Engineer: A leucine on a short helical turn stands out at this site on the target, a DUF7662 domain-containing protein from Hyphomicrobiales.
The target sequence is: MATYEMLTHYLAGRRENELILSLDKIEEIIGSPLPVTARKRPQYWANVVKDEQRSPPNRAARKAGYQAFLIPSLQQVRFLKSQN
The starting antibody Fv is: VH: EVQLQESGPSLVKPSQTLSLTCSVTGDSVTNHDWSWIRKFPGNKLEYMGYISSSGKTNYHPSLKSRISITRDTSKNQYYLQLNSVTTEDTATYYCASINGDVWGAGTTVTVSS VL: DIVLTQSPATLSVTPGDSVSLSCRASQSVDSLLHWYQQKSHESPRLLIKYANILQSGIPSRFSGSGSGTDFTLSINSVETEDFGMYFCQQIMELPLTFGGGTKLEIK

Structure prediction before any mutation:
Amino acid sequence: MATYEMLTHYLAGRRENELILSLDKIEEIIGSPLPVTARKRPQYWANVVKDEQRSPPNRAARKAGYQAFLIPSLQQVRFLKSQN
Amino acid sequence: EVQLQESGPSLVKPSQTLSLTCSVTGDSVTNHDWSWIRKFPGNKLEYMGYISSSGKTNYHPSLKSRISITRDTSKNQYYLQLNSVTTEDTATYYCASINGDVWGAGTTVTVSS
Amino acid sequence: DIVLTQSPATLSVTPGDSVSLSCRASQSVDSLLHWYQQKSHESPRLLIKYANILQSGIPSRFSGSGSGTDFTLSINSVETEDFGMYFCQQIMELPLTFGGGTKLEIK
Repeated sequence: MATYEMLTHYLAGRRENELILSLDKIEEIIGSPLPVTARKRPQYWANVVKDEQRSPPNRAARKAGYQAFLIPSLQQVRFLKSQN
Repeated sequence: EVQLQESGPSLVKPSQTLSLTCSVTGDSVTNHDWSWIRKFPGNKLEYMGYISSSGKTNYHPSLKSRISITRDTSKNQYYLQLNSVTTEDTATYYCASINGDVWGAGTTVTVSS
Repeated sequence: DIVLTQSPATLSVTPGDSVSLSCRASQSVDSLLHWYQQKSHESPRLLIKYANILQSGIPSRFSGSGSGTDFTLSINSVETEDFGMYFCQQIMELPLTFGGGTKLEIK
């Protein structure tokens, strides 16, 4: 399985409307370190531009039905269930 | 339900170390991220720093040389240590969850000779 | 550091009035802004997180709006228990910072 598919599987097993994970916990889930951009740039997680500019973690969260929002100060990501 | 309570001295002399304890009930201290916040006379709030569930710390840059936040899992507590205090450290000190939804009652510490 | 400027410093109102409290950031904090209430002799109480998410147990007369640099806490029909201090907090960037507060007091 690709590393980011492990994030998708983790999130798909959750029922919470809101889930907050530390970046360290996300690295545990995917089995590899996150790039510096993932720790510093909100757009790496919550891309508001065209789909082709989305990062692998953004796509992985969206596959599981979550929007993702980086909290850089706390090194956390907020996952919210998408409203389809 | 998670509850927090600060304890420690109400009076500390200048140049000494201020040590405060936050007792956590209702959940394990390792399951959340915890912070220390203080309110100065005049209602100014300052975020002092935090300790994550994995034990990583982050401190306000102005305090970094003299602050330490630690925890003790066996006692279900986390701690503030602030070295070399001055009268400017007189404040009400709060422990709180990092997201701000749970706060202790606060403890007033006066730094005076 | 991100400076949060709250205005007005003091707001005197009669119960039943509707009010808006301002918080302005020195640079964008996106929606990473929280609002707290602190009454005399109490600890702060989280009202709104992420600019507009009303917290459980907080009356629906409270609401938040804004993003980027300009944020508003609104209280529709102020009640006597609402008097006290209101603080905004940004969590976008370290160090985490609070605004200077707005005192809501009875006229």
What holds them together?

Analyst: All structures and binding outcomes here are predictions from modelling, not measurements. Numbering is sequential along each chain. That leucine, target L74, lies against heavy-chain Y50 and I98. Light-chain L32, Y50 and I91 gather around target I71, and light-chain K49 forms a salt bridge with target E18.

Engineer: If I introduce light-chain S31V and E93S, does predicted binding go down?

Analyst: No, it holds about steady. Light-chain residue 31 has no stable contact either way, and 93 only grazes target S73, so the starting design remains the baseline.

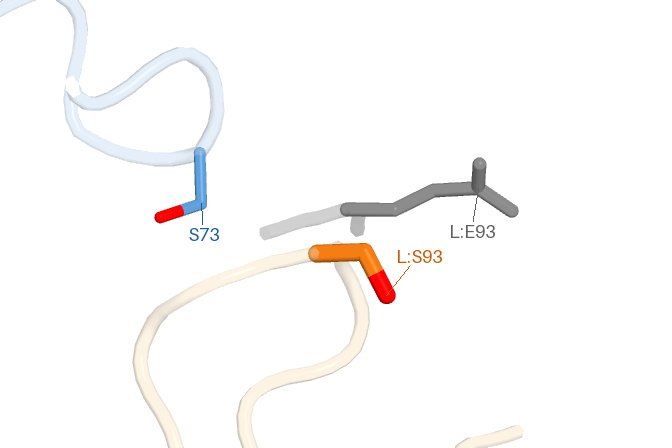
Light-chain E93S beside target S73, with the old side chain gray, the new one orange and target residues blue. Each close-up shows one of several predicted models, with close polar atoms joined by dashes; some don't hold up in repeat predictions, and the text doesn't count them.

Engineer: How should light-chain Y50A with I91P rank against the baseline?

Analyst: Below it in predicted binding, with no reliable pose. Both original residues cover target I71; the tyrosine also meets target R78, and the isoleucine makes a backbone hydrogen bond with target S73. Alanine removes the ring and proline constrains the loop, so either could be responsible.

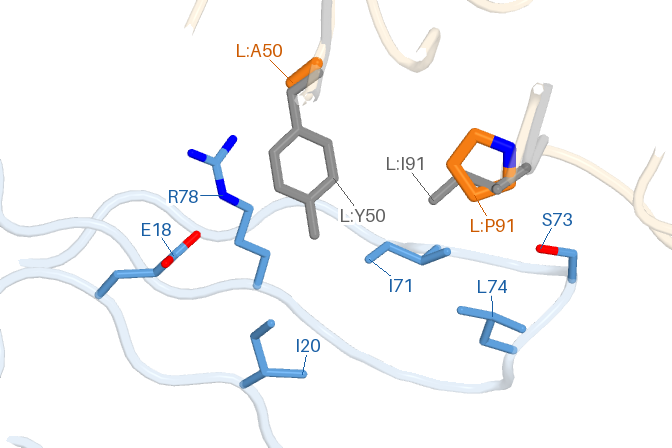
Light-chain Y50A and I91P, overlaid on the earlier pose near target I71, S73 and R78.

Engineer: Where do light-chain S31I and L96F land?

Analyst: Above the baseline in the prediction, and they replace it. The isoleucine reaches target F69, and the phenylalanine rests against target L74, which leucine only brushed. Larger hydrophobic groups plausibly cover both better. The pose also shifts: light-chain Y50 leaves target I71 for F69 and L80, while heavy-chain K56 loses its salt bridge to target D24.

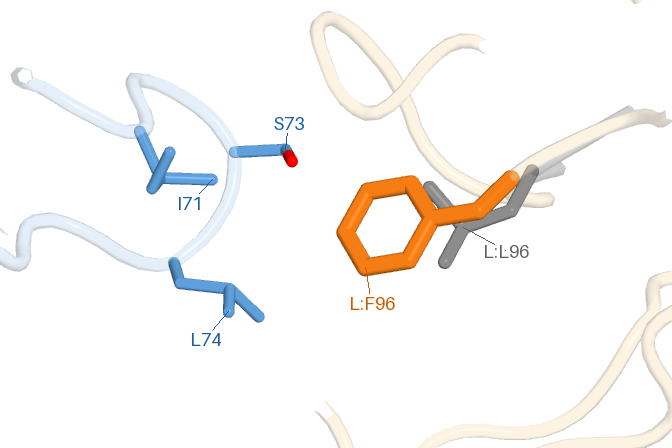
Light-chain L96F near target I71, S73 and L74, with the old binder overlaid on the new pose.

Engineer: What's the predicted effect of heavy-chain D101S with light-chain M92L?

Analyst: Strongly negative, with no dependable pose. Removing the aspartate should ease repulsion from target E18. But the methionine lies against target P42 and P72, with a backbone hydrogen bond to S73, and branched leucine may fit poorly there. Neither mutation is isolated.

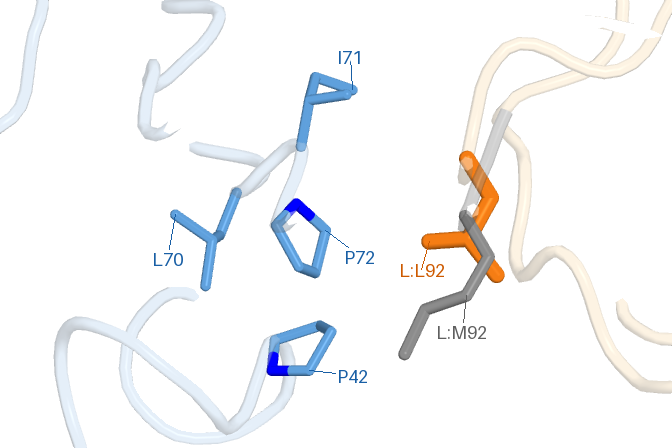
Light-chain M92L near target P42 and P72.

Engineer: Give a verdict on light-chain L32F and M92I: tighter, looser or the same?

Analyst: Predicted much looser, and the pose is uncertain. Phenylalanine may crowd target I71, where leucine sat, while isoleucine may lack methionine's reach toward target P42 and P72.

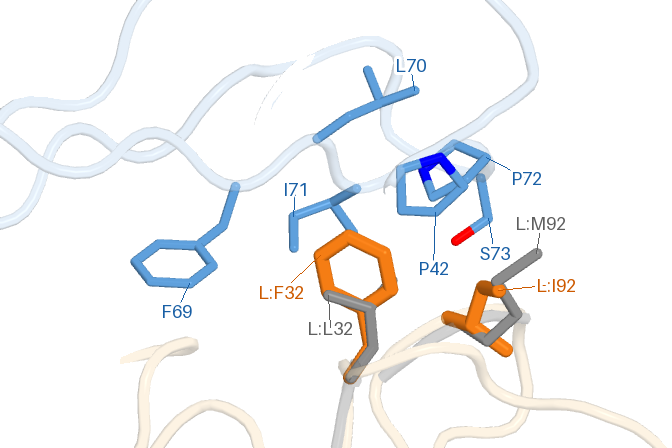
Light-chain L32F and M92I, overlaid on the earlier pose near target P42, I71 and P72.

Engineer: Good or bad for binding: light-chain I31V and F96G?

Analyst: Very bad, as modelled, with no trustworthy pose. Valine shortens the side chain touching target F69, and glycine removes the ring covering target L74. The lost ring is the likelier cause, though both change together.

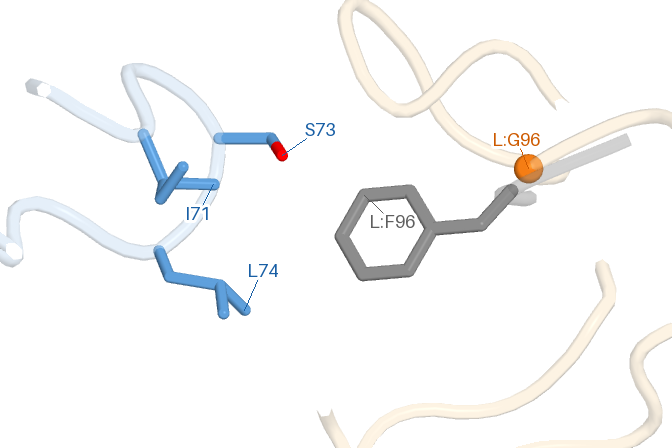
Light-chain F96G, overlaid on the earlier pose near target I71, S73 and L74.

Engineer: With light-chain Y50Q and F96V, does predicted binding drop?

Analyst: Yes, steeply, and no reliable pose emerges. The tyrosine hydrogen-bonds to target E18 while lying against F69, R78 and L80. Glutamine offers hydrogen bonding without that broad face, and valine probably leaves target L74 less covered.

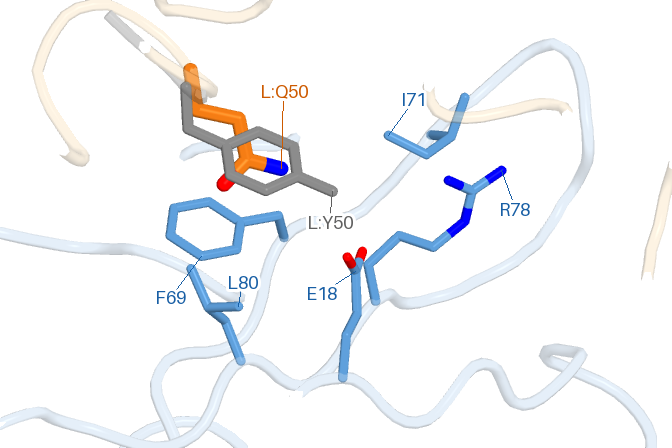
Light-chain Y50Q, overlaid on the earlier pose near target E18, F69, R78 and L80.

Engineer: How do heavy-chain Y50W and light-chain L94M rank?

Analyst: Far below the baseline in the prediction, without a settled pose. The original residues meet neighbors on the target's helical turn, L74 and S73 respectively. A wider ring or longer chain may not fit there.

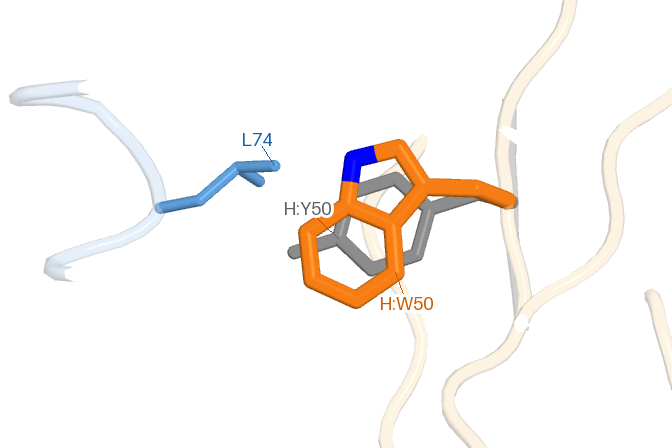
Heavy-chain Y50W, overlaid on the earlier pose near target L74.

Engineer: Where do light-chain I53P and E93R land?

Analyst: Far below the baseline in predicted binding, and the pose is unresolved. Proline could distort the loop and sacrifice isoleucine's contact with target L80. The glutamate only skims target S73, so contacts say little about the charge reversal.

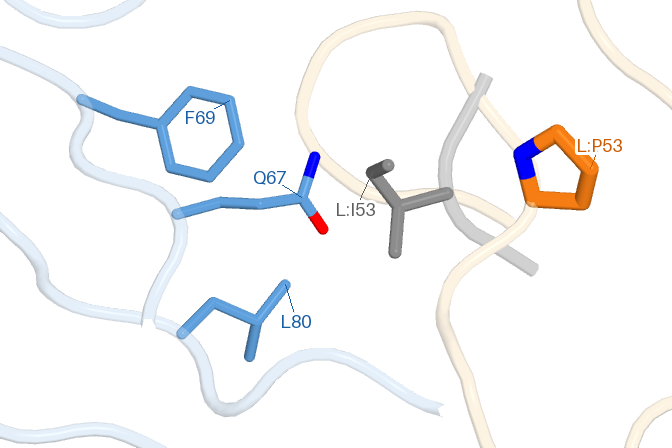
Light-chain I53P, overlaid on the earlier pose near target Q67, F69 and L80.

Engineer: What's the effect of light-chain L54F and L94Y?

Analyst: Strongly negative, by prediction, with no credible pose. Light-chain L54 hardly meets target Q83, whereas light-chain L94 sits against target S73. Tyrosine may be too bulky there, though phenylalanine could also disturb its own loop.

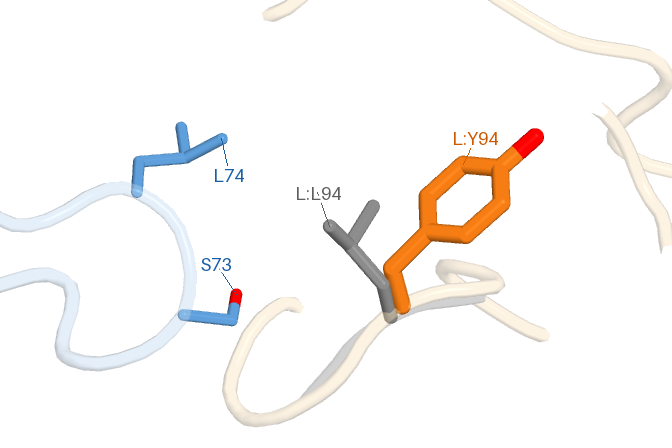
Light-chain L94Y near target S73 and L74.

Engineer: Tighter, looser or the same with light-chain K49R and L94M?

Analyst: Much looser, as computed, with no dependable pose. Arginine keeps the charge that pairs with target E18 but changes its geometry. Methionine beside target S73 appears in another failing design, making it suspect without proving it responsible.

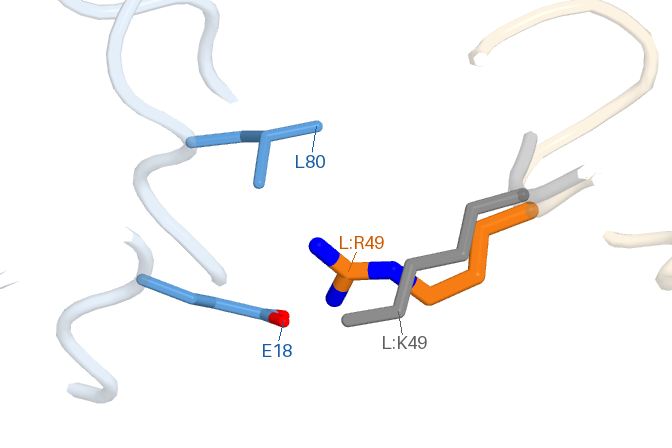
Light-chain K49R, overlaid on the earlier pose near target E18 and L80.

Engineer: Good or bad: heavy-chain Y50L with light-chain D30F?

Analyst: Good, in the prediction, and this becomes the baseline. The aspartate met target P42; phenylalanine spreads across P42, Q43, A46 and V48, a largely nonpolar patch suited to a ring. That may outweigh leucine's fainter contact with target L74.

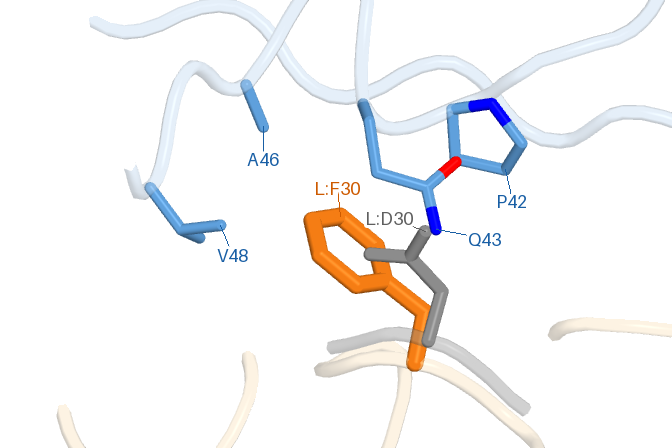
Light-chain D30F near target P42, Q43, A46 and V48.

Engineer: If I introduce heavy-chain I98M with light-chain F30R, L32F and Y50F, does predicted binding fall?

Analyst: Yes, sharply, and the pose is uncertain. Arginine puts charge at the target's P42 patch, L32F adds bulk beside target I71, and Y50F removes the hydroxyl bonding to target E18. Heavy-chain I98 only grazed target L74 and R78. The blame cannot be divided.

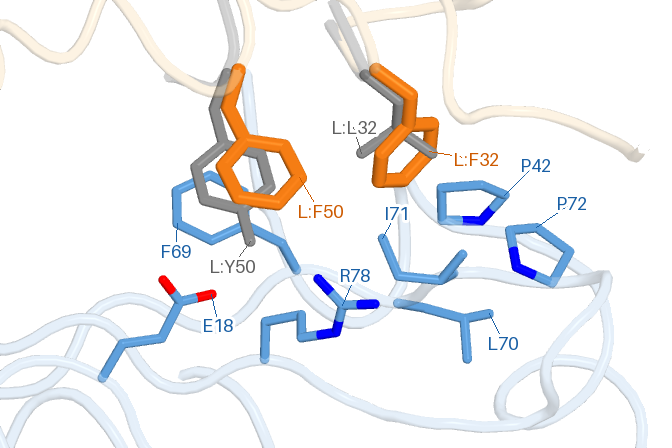
Light-chain Y50F and L32F, overlaid on the earlier pose near target E18, P42, F69 and I71.

Engineer: How should light-chain Y50W with L94V rank?

Analyst: Far below the baseline in predicted binding. Tryptophan keeps target F69 and R78 and adds I71, but loses L80 and the E18 hydrogen bond. Valine still touches target S73 but loses the backbone hydrogen bond there and the L74 contact. A new salt bridge from heavy-chain D33 to target R78 apparently cannot compensate.

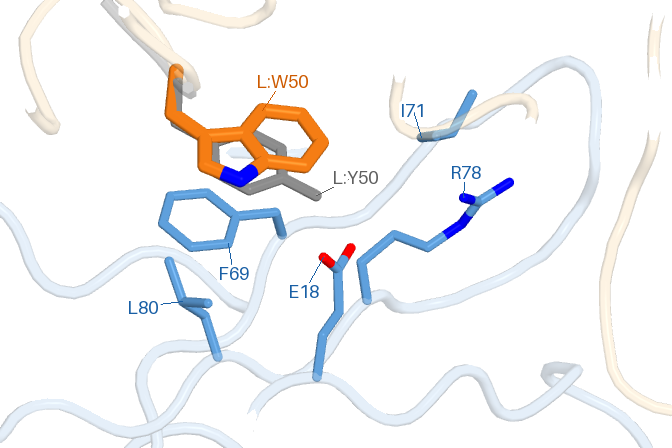
Light-chain Y50W near target E18, F69, I71, R78 and L80.

Engineer: Where do heavy-chain L50Y, I98S and N99T land, together with light-chain E93S?

Analyst: Above the baseline, as modelled, and all are carried forward. The restored tyrosine regains target L74. Heavy-chain S98 makes a backbone hydrogen bond with target R78, and T99 settles against target E18 and I20, replacing faint contacts. Smaller or more compact side chains may let this loop approach the target's strands. Light-chain 93 stays peripheral, and heavy-chain D33 trades its target Q76 hydrogen bond for contact with I20.

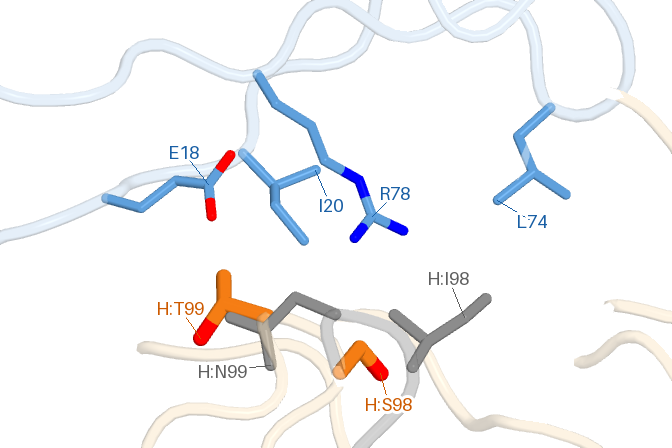
Heavy-chain N99T and I98S near target E18, I20, L74 and R78.

Engineer: What's the effect of heavy-chain S98T with light-chain F30Y, I53G and L94V?

Analyst: Strongly negative in the prediction. The pose shifts, and threonine swaps the target R78 hydrogen bond for contact with L74. Glycine abandons target F69 and L80, and valine loses target L74. Tyrosine gains a hydrogen bond to target Q43, but the lost hydrophobic cover probably matters more.

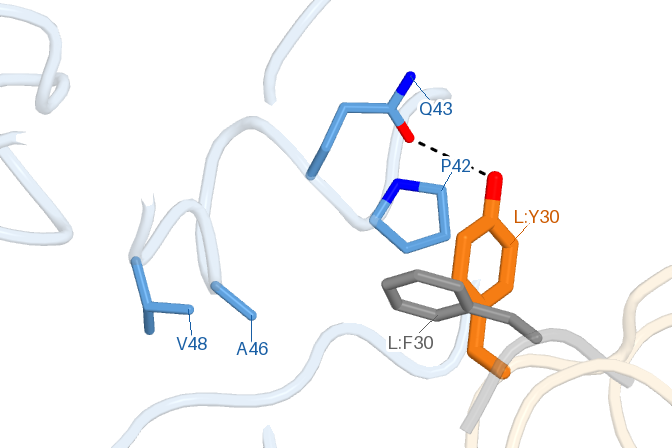
Light-chain F30Y near target P42, Q43, A46 and V48.

Engineer: Your verdict on heavy-chain D33E with light-chain I91L?

Analyst: Predicted tighter, so this is the new baseline. Glutamate keeps target I20 and hydrogen-bonds to Q76, plausibly through its extra reach. Leucine touches target I71 and R78 more lightly than isoleucine did, while a backbone hydrogen bond with target S73 passes from light-chain M92 to L94. Neither mutation earns sole credit.

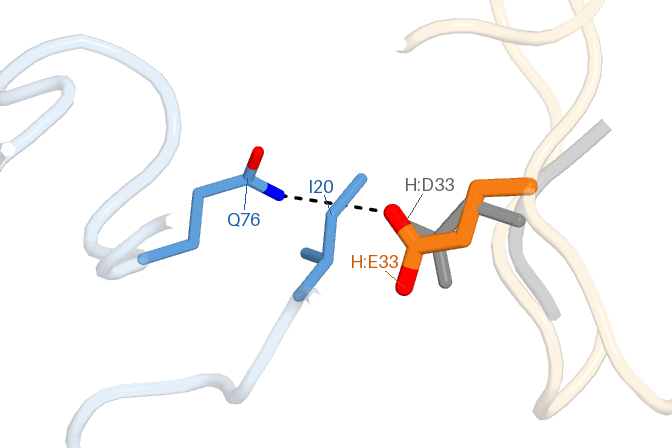
Heavy-chain D33E near target I20 and Q76.

Engineer: Good or bad: light-chain F30D, I31T, I53V and M92W?

Analyst: Neither; predicted binding is about level, so the baseline stays. Light-chain 30 largely withdraws from the target's P42 patch, and 31 and 53 retreat from target F69. Tryptophan keeps target P42 and P72 and adds a backbone hydrogen bond with S73, while heavy-chain E33 exchanges its target Q76 bond for an R78 salt bridge. Gains and losses may cancel.

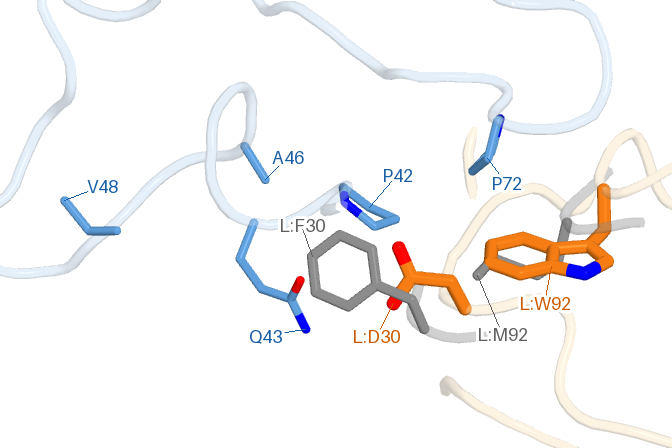
Light-chain M92W and F30D near target P42, Q43, A46, V48 and P72.

Engineer: Which design is best overall?

Analyst: The one carrying heavy-chain D33E, I98S and N99T with light-chain D30F, S31I, I91L, E93S and L96F. It is predicted to bind far better than the start, with a confidently modelled interface.
Its sequence is: VH: EVQLQESGPSLVKPSQTLSLTCSVTGDSVTNHEWSWIRKFPGNKLEYMGYISSSGKTNYHPSLKSRISITRDTSKNQYYLQLNSVTTEDTATYYCASSTGDVWGAGTTVTVSS VL: DIVLTQSPATLSVTPGDSVSLSCRASQSVFILLHWYQQKSHESPRLLIKYANILQSGIPSRFSGSGSGTDFTLSINSVETEDFGMYFCQQLMSLPFTFGGGTKLEIK

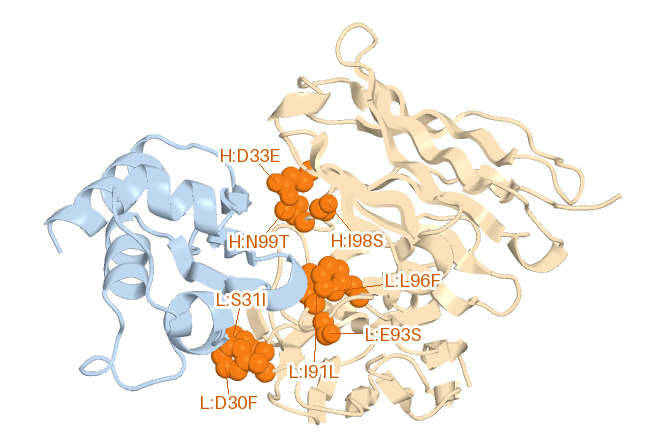
The final complex, with the target pale blue, the binder pale orange and side chains that differ from the start as orange spheres.

Engineer: What does this target want from a binder?

Analyst: The predictions favor hydrophobic cover with well-placed polar partners. Target L74 suits light-chain F96 and L94 plus heavy-chain Y50. The target's F69, I71 and L80 surface suits aliphatic light-chain I31, L32 and I53. Target P42 suits light-chain F30, with methionine or perhaps tryptophan at 92. Target E18 pairs with light-chain K49 and Y50, while heavy-chain E33, S98 and T99 engage target Q76, R78 and I20.

They disfavor replacing light-chain Y50 or L94, shrinking F96, enlarging L32, putting leucine or isoleucine at 92, and introducing proline or glycine at the light-chain contacts tested. Every design changes several residues, so these preferences remain inferences from combinations.